# Reading a minibinder's interface with an acetyltransferase

A glutamate in a surface loop stands out at this site, offering a partner both a negative charge and backbone hydrogen bonds. It belongs to the target, an acetyltransferase from Micrococcaceae, paired here with an 89-residue minibinder. Every structure and outcome below reflects a computed view of the interface, with nothing measured in a laboratory.

Target sequence: MPADFPEVRRITRDAYLRAGHFAADHPYMSVLEDVEHRAEHAQVWVAEAAGKVVAAVTLTFAGQPYSEIAQDGELEFRMLAVHPAHQGGGVGRAVVGEIVEHARRLRGIGAISITSARFMERAHKLYESLGFRRAPERDWYVPGQDVLLWVFALEV

Starting binder: GKLPADAIGTGWTAKELLASPELLQFYKLRFRQKALRAAKNGDERGVESRVENYREKIREVEEGSPEIAEEMREYLREVEREAAEELRR

Predicted starting complex, target first:
């Protein structure tokens, strides 16, 4: 919903800055905050608690502009952000769980895929707890850098 | 610094690409990486969709710099040639 965009921007910025791996002036912060462009080219989901947005995530599919890794027949999600005050309370798991149930209802979708940095151990455990598995053959290096990114997938 | 995994290859605007030669180079390299991976997997539709997304970005960049758009078209032709070769293997 367009009315949610300011809060989605704030939560996304706060979550990524709080993690400590992403400087406030990093050029990708503008991409993370450009919710209008993202909503035009992908699906943006929000989670609310007591009328306030507490999480956001971006869904995309093979061939769409925001897709990093999706193959035909896959739903891919990206840019999961949980409001810092609600981290550790199960919101992230609930959001990913809803994505899994959504994918099971979609015609032509047989799997979900995601890319995650190796240092995001809490996210990895969350994915594994919902049945996601590593797909090491799909891992990819950041171009021009010796940084390997991990791919996780779940068949649905 | 380190970049988050889900922040790296997509979502850049034409304005951002035009403002940074380093970012433009990264964008081109990631496009090539994705297209060639799809080609190695025999995924012709995947190659076509990556190419179309890159062409759309070229159209947006052209509004700000026809010269950079032409550089991107030349790079696209090279990547298309490489992908076609991979698909034939």
């Amino acid at each position: 919903m367009p009315a949610d965009f300011p809060e989605v921007r704030r939560i996304t910025r706060d979550a990524y800055l709080r993690a400590g791996h992403f400087a406030a002036d990093h050029p990708y912060m503008s991409v993370l905050e450009d919710v209008e462009h993202r909503a035009e080219h992908a699906q943006v989901w929000v989670a609310e608690a007591a009328g306030k947005v507490v999480a956001a995530v971006t869904l995309t599919f093979a061939g769409q502009p925001y897709s990093e890794i999706a193959q035909d027949g896959e739903l891919e999600f990206r840019m999961l952000a949980v409001h810092p005050a609600h981290q550790g309370g199960g919101v992230g798991r609930a959001v990913v769980g809803e994505i899994v149930e959504h994918a099971r209802r979609l015609r032509g979708i047989g799997a979900i895929s995601i890319t995650s940095a190796r240092f995001m151990e809490r996210a990895h455990k969350l994915y594994e707890s919902l049945g996601f598995r590593r797909a090491p053959e799909r891992d990819w290096y950041v171009p021009g850098q010796d940084v390997l990114l991990w791919v996780f997938a779940l068949e649905v | 610094g380190k970049l988050p995994a889900d922040a790296i290859g997509t979502g850049w605007t034409a304005k951002e690409l035009l403002a940074s030669p380093e970012l433009l180079q990264f964008y081109k390299l990631r496009f090539r990486q994705k297209a060639l991976r799809a080609a190695k997997n025999g995924d012709e539709r995947g190659v076509e969709s990556r190419v179309e997304n890159y062409r759309e970005k070229i159209r947006e960049v052209e509004e700000g710099s026809p010269e950079i758009a032409e550089e991107m078209r030349e790079y696209l032709r090279e990547v298309e040639r490489e992908a076609a070769e991979e698909l034939r293997r």

That glutamate is target Glu68. The binder's N-terminal loop runs past it and past target Tyr28 and Arg78. Binder helix 1 meets target Ser30, helix 2 lies against Glu68 and Pro143, and helix 3 reaches Gly63.

## 1. Q33N+N53A

What happens when polar side chains in helices 2 and 3 are shortened together?

Result: A large loss of binding is predicted relative to the starting design. Binder Gln33 originally hydrogen-bonds to the backbone of target Tyr141 and rests on Pro143, while binder Asn53 bonds to the backbone of target Gly63. Both bonds may be lost, but the mutant cannot be placed reliably, and neither mutation is isolated.

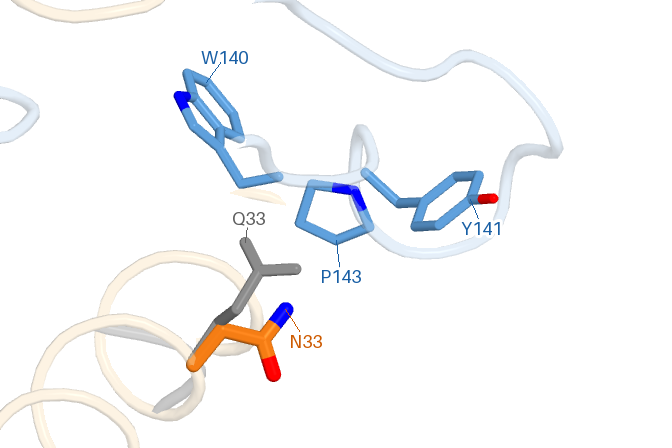
Q33N overlaid on the earlier pose, with the old side chain in gray, the new in orange, and target Trp140, Tyr141 and Pro143 in blue. Dashes in these pictures mark polar contacts in a single prediction; the text goes by what most predictions agree on, which may be fewer bonds.

## 2. R30K

Can lysine stand in for arginine in helix 2?

Result: The exchange is predicted to diminish binding sharply, leaving no dependable pose. Binder Arg30 forms a salt bridge with target Glu68, bonds to its backbone, and lies against Trp140 and Pro143. Lysine keeps the charge, so arginine's flat, hydrogen-bond-rich guanidinium group probably matters.

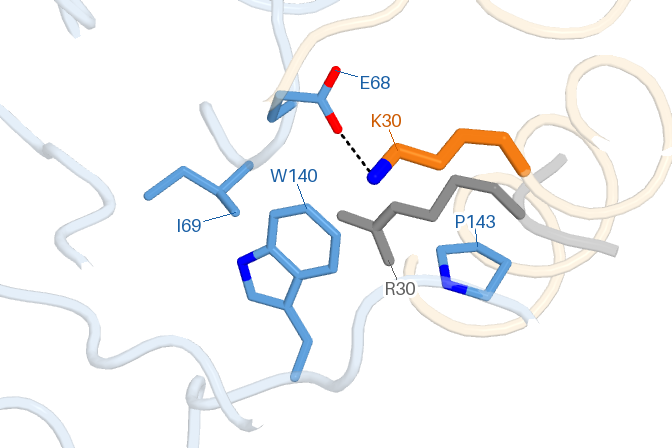
R30K beside target Glu68, Trp140 and Pro143.

## 3. G9S+N53A

How does serine in the N-terminal loop fare alongside alanine in helix 3?

Result: The pair is predicted to be very damaging. Binder Gly9 bonds through its backbone to target Glu68, and a side chain might crowd this spot. Alanine, meanwhile, cannot reproduce the Asn53 bond to target Gly63. With the pose uncertain, either could be responsible.

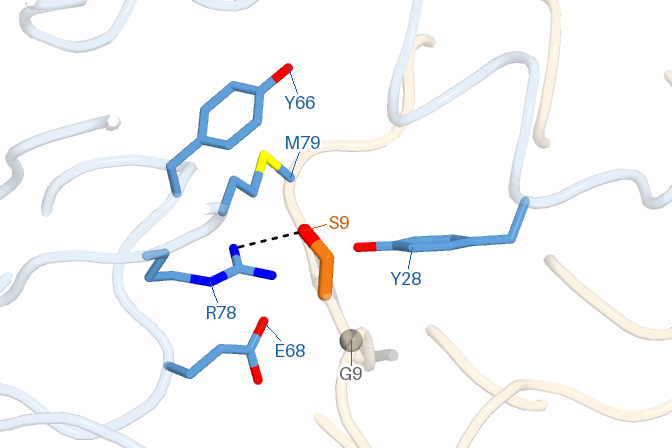
G9S among target Tyr28, Tyr66, Glu68 and Arg78.

## 4. N53Q

What does lengthening the amide at binder position 53 do?

Result: It is predicted to diminish binding. Glutamine has the same chemistry that lets asparagine bond to the backbone of target Gly63, but its extra methylene may overshoot. No reliable pose is available to confirm this.

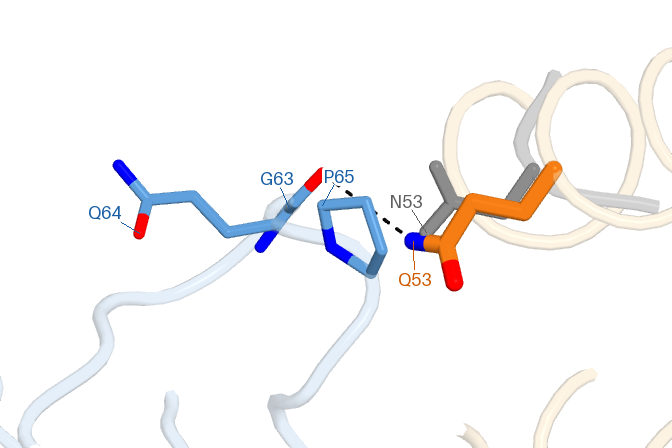
N53Q next to target Gly63, Gln64 and Pro65.

## 5. K2W

What follows from placing tryptophan near the binder's N-terminus?

Result: A loss is predicted. Binder Lys2 leans on target Phe119, which might seem a good partner for an aromatic ring. The mutant's placement is uncertain, and the contacts do not explain the outcome.

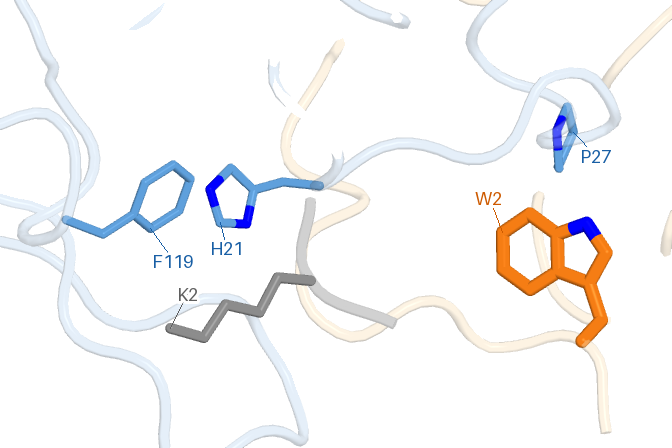
K2W on the earlier pose, with target His21, Pro27 and Phe119.

## 6. W12P

How does the loop before helix 1 respond to proline?

Result: Predicted binding falls steeply, and no clear pose emerges. Binder Trp12 covers target Pro27, Tyr28 and Val31. Proline offers less surface, lacks a backbone NH and restricts the chain, which could distort the loop.

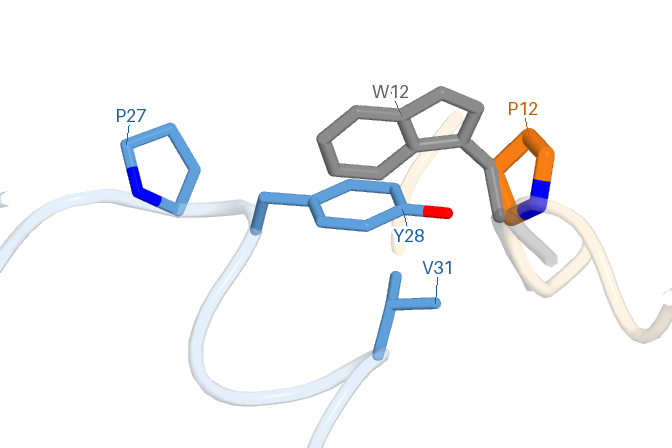
W12P on the earlier pose, facing target Pro27, Tyr28 and Val31.

## 7. D6P+I8K

What if proline and lysine enter the N-terminal loop together?

Result: The predicted loss is large. Binder Asp6 hydrogen-bonds with target Arg78 and Met79, and binder Ile8 touches target Val142. Proline may disrupt those bonds, while lysine brings charge to a nonpolar contact. The new arrangement is unresolved, as is each mutation's share.

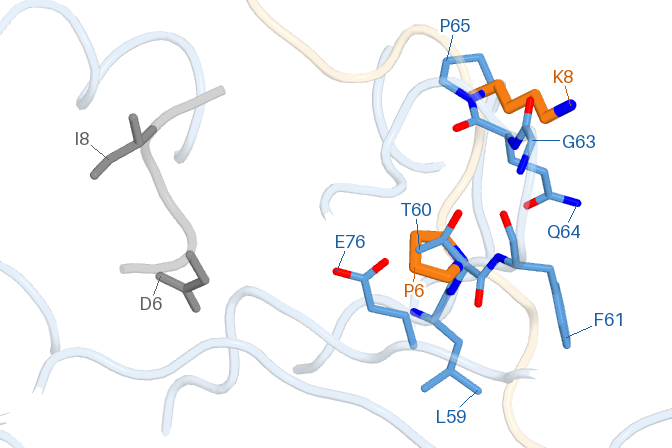
D6P+I8K on the earlier pose, with target Leu59, Phe61, Gln64 and Glu76.

## 8. Q33I

How does a hydrophobic residue do at binder position 33?

Result: It is predicted to be highly damaging, with no trustworthy pose. Isoleucine might still touch target Pro143, but its side chain cannot bond to the Tyr141 backbone. This suggests that glutamine's amide is important.

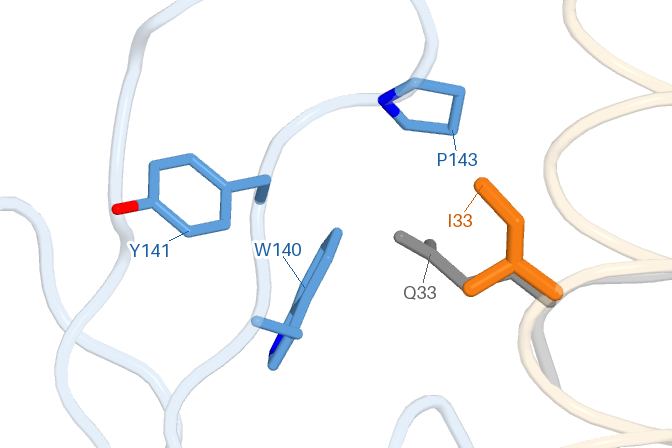
Q33I on the earlier pose, near target Trp140, Tyr141 and Pro143.

## 9. I8L+Q33E

What comes of mutations that roughly preserve side-chain size?

Result: Together they are predicted to diminish binding greatly. Leucine changes the branching of the residue that meets target Val142. Glutamate, unlike glutamine, cannot donate a hydrogen bond to the backbone of target Tyr141. That is a plausible cause, though the pose is uncertain and leucine may contribute.

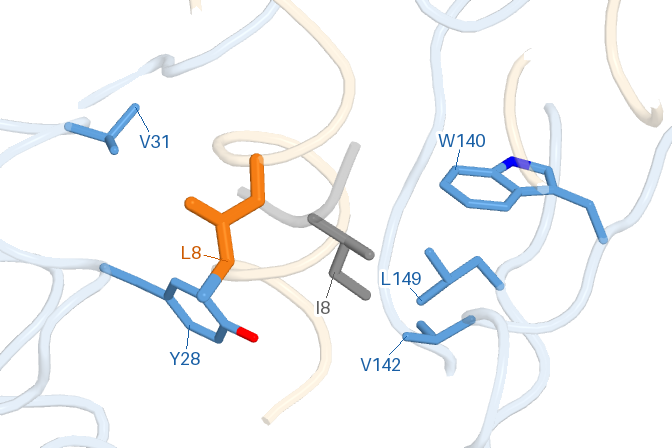
I8L with target Tyr28, Trp140, Val142 and Leu149.

## 10. T13S+E16L

What is the effect of a smaller loop residue combined with leucine in helix 1?

Result: The pair is predicted to boost binding and is carried forward. Binder Thr13 only grazes target Asp34, whereas Ser13 hydrogen-bonds to it and contacts His37. Binder Leu16 trades glutamate's bond to target Ser30 for packing against Ser30 and Val31. Elsewhere, binder Ala7 gains contacts with target Tyr16 and Arg78, while binder Thr10 loses its packing on target Tyr66 and Glu68. Neither mutation can be credited alone.

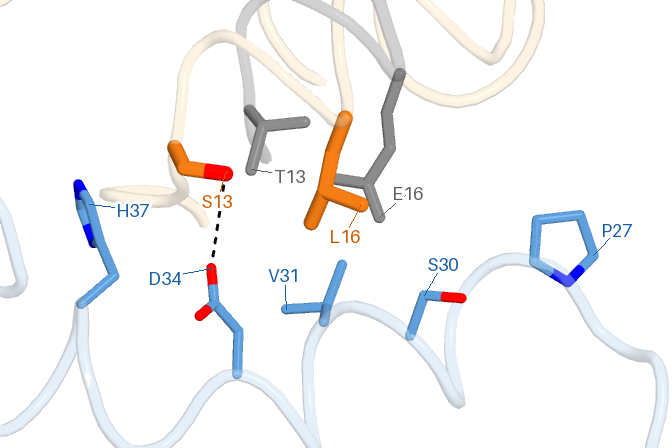
T13S+E16L beside target Ser30, Val31, Asp34 and His37.

## 11. A7T+R37A

What if the new best design takes a larger loop residue and a smaller one in helix 2?

Result: A large loss is predicted, without a settled pose. Binder Ala7 sits against target Tyr16, with backbone bonds to Tyr28 and Arg78, so threonine may crowd it. Removing binder Arg37 also removes the group that bonds to the backbones of target Arg138 and Asp139. Either could explain the decline.

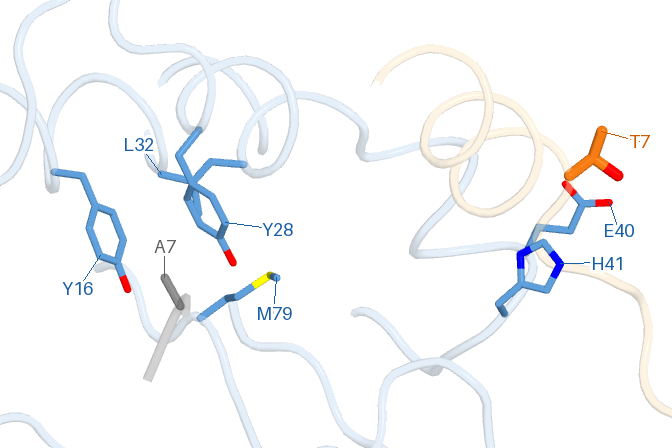
A7T on the earlier pose, among target Tyr16, Tyr28 and Leu32.

## 12. S13L

How does leucine compare with serine at binder position 13?

Result: Leucine is predicted to be strongly damaging. It lacks the hydroxyl that bonds to target Asp34 and may be too bulky beside His37, although its placement cannot be trusted.

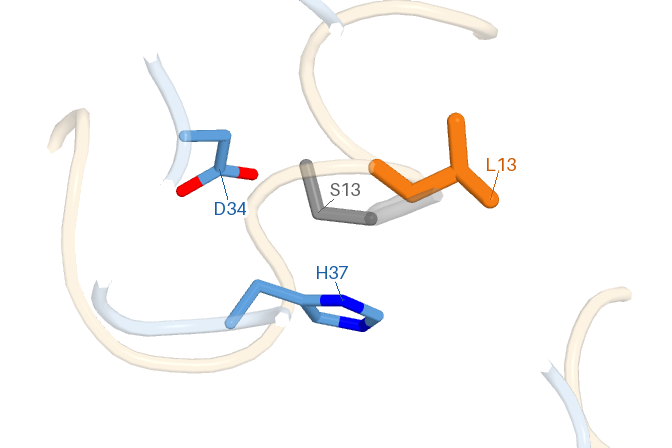
S13L on the earlier pose, near target Asp34 and His37.

## 13. G1N+S13R

What about arginine there, with asparagine at the N-terminus?

Result: This brings a large predicted loss and an uncertain pose. Binder Gly1 only brushes target Gly20 and His21. Arginine could in principle pair with target Asp34, but may not fit where serine does. An effect of G1N cannot be excluded.

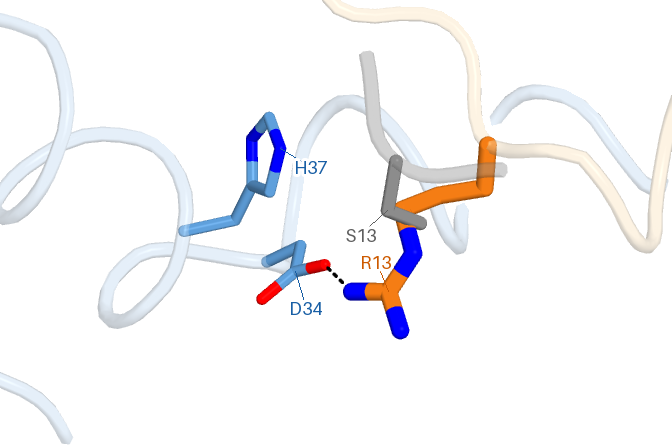
S13R alongside target Asp34 and His37.

## 14. L16H

How does histidine fare in helix 1?

Result: It is predicted to be advantageous and joins the best design so far. Binder His16 keeps leucine's packing against target Ser30 and Val31 and adds hydrogen bonds to Ser30 and Asp34. A polar ring appears to suit this mixed surface. Target Asp34 also gains a salt bridge with binder Lys15 while losing its bond to binder Ser13.

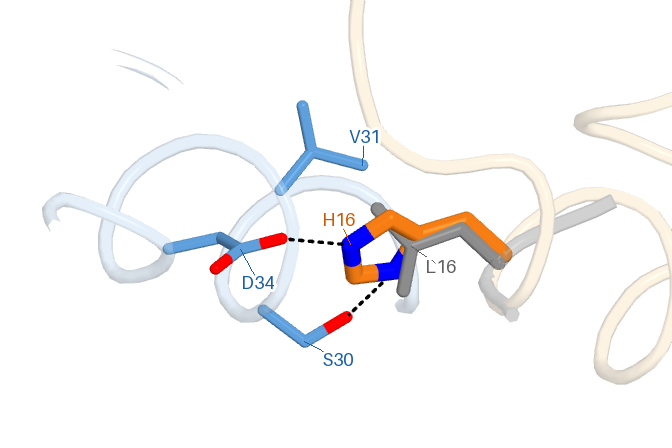
L16H facing target Ser30, Val31 and Asp34.

## 15. L3T+S13F

What happens with a polar residue at binder position 3 and an aromatic one at 13?

Result: Binding is predicted to diminish sharply, with no convincing pose. In the best design so far, binder Leu3 lies against target Val142 and Val147, and binder Ser13 against target His37. Threonine offers less nonpolar surface, and phenylalanine may be too large. Their effects cannot be separated.

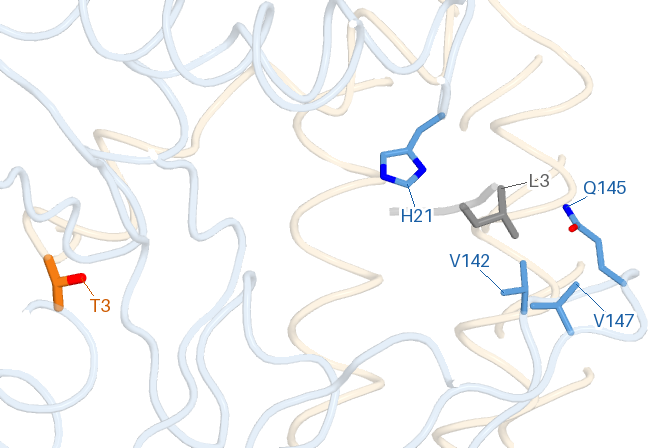
L3T on the earlier pose, with target His21, Val142 and Val147.

## 16. D6M+T10Y

What if small polar residues in the N-terminal loop give way to larger ones?

Result: The change is predicted to be very damaging, and the pose shifts. Binder Asp6 bonds to target Tyr16, Met79 and Leu80, whereas Met6 merely skims Tyr16. Binder Thr10 bonds to target Glu68 and Arg78, whereas Tyr10 rests on Tyr16 and Met79. The new packing apparently cannot repay the lost hydrogen bonds.

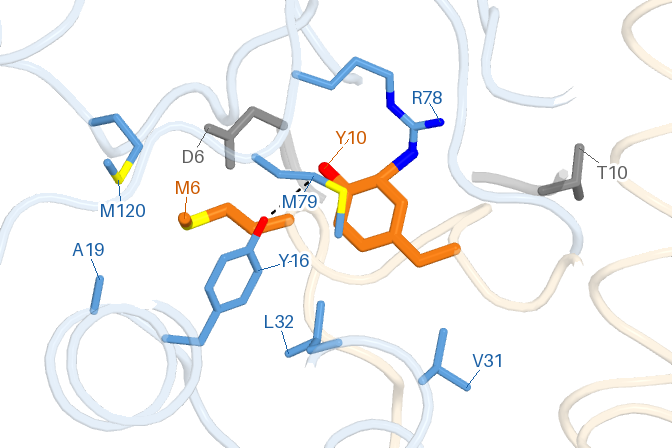
D6M+T10Y with the old binder overlaid on the new pose, near target Tyr16, Arg78 and Met79.

## 17. W12Q

How does glutamine compare with tryptophan at binder position 12?

Result: It is predicted to be tolerated, with binding about level, and is not carried forward. Packing against target Tyr28 and Val31 mostly disappears, but the backbone of binder Gly11 gains bonds to target His37 and Tyr66. These may offset the losses, which include binder Lys15's salt bridge.

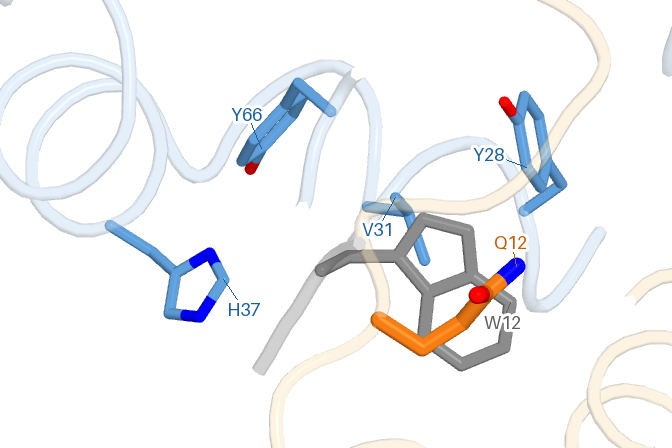
W12Q among target Tyr28, Val31, His37 and Tyr66.

## 18. W12M

And how does methionine compare with that tryptophan?

Result: A gain is predicted, and the mutation is kept. Binder Met12 retains the packing against target Val31 but not Tyr28. Binder Asp6 gains contact with target Ser116, and binder His16 packs against target Asp34, though some loop hydrogen bonds disappear. A flexible nonpolar chain may help its neighbours settle, but the contacts give no clear explanation.

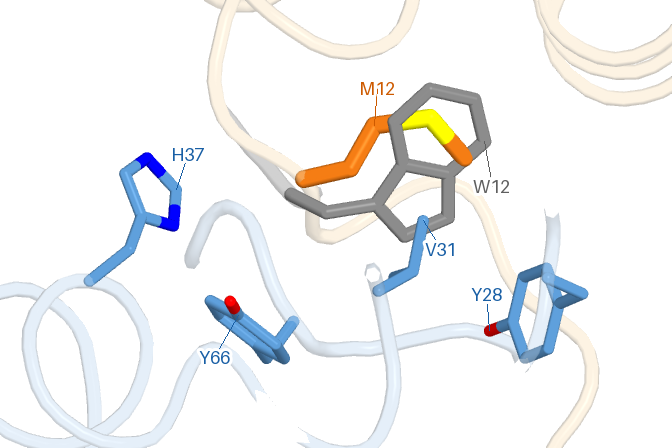
W12M with target Tyr28, Val31, His37 and Tyr66.

## The best design and what the target favors

Design 18 is the best overall. It carries W12M+T13S+E16H relative to the start, for a large predicted gain and a confidently modelled interface.

Final binder: GKLPADAIGTGMSAKHLLASPELLQFYKLRFRQKALRAAKNGDERGVESRVENYREKIREVEEGSPEIAEEMREYLREVEREAAEELRR

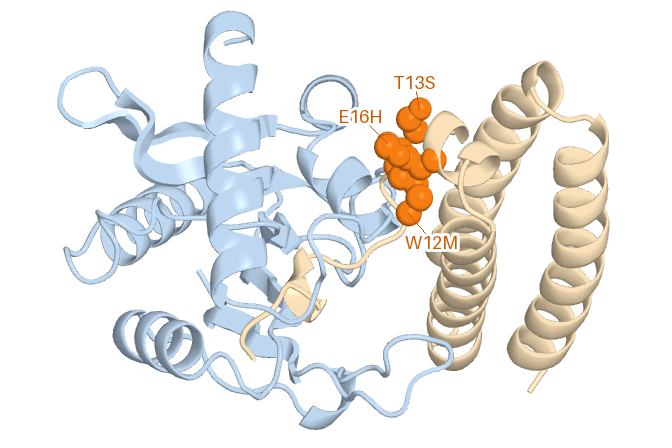
The final complex, with the target in pale blue, the binder in pale orange and side chains that differ from the start as orange spheres.

The predictions favor an N-terminal loop whose backbone bonds to target Tyr28, Glu68 and Arg78. Binder Asp6, Ala7, Ile8, Gly9 and Thr10 are best retained, although all evidence on them comes from paired mutations.

In helices 2 and 3, they favor hydrogen-bond donors of a particular shape and reach: binder Arg30 for target Glu68, Gln33 for the Tyr141 backbone, and Asn53 for the Gly63 backbone. Even the conservative R30K and N53Q bring predicted losses.

The predicted gains lie opposite target Ser30 to His37. This stretch prefers flexible, nonpolar methionine at binder position 12, a small residue such as serine at 13, and histidine at 16, which both packs and hydrogen-bonds. The predictions argue against proline at 12, bulk at 13, and trading the amide at 33 for a hydrophobic side chain.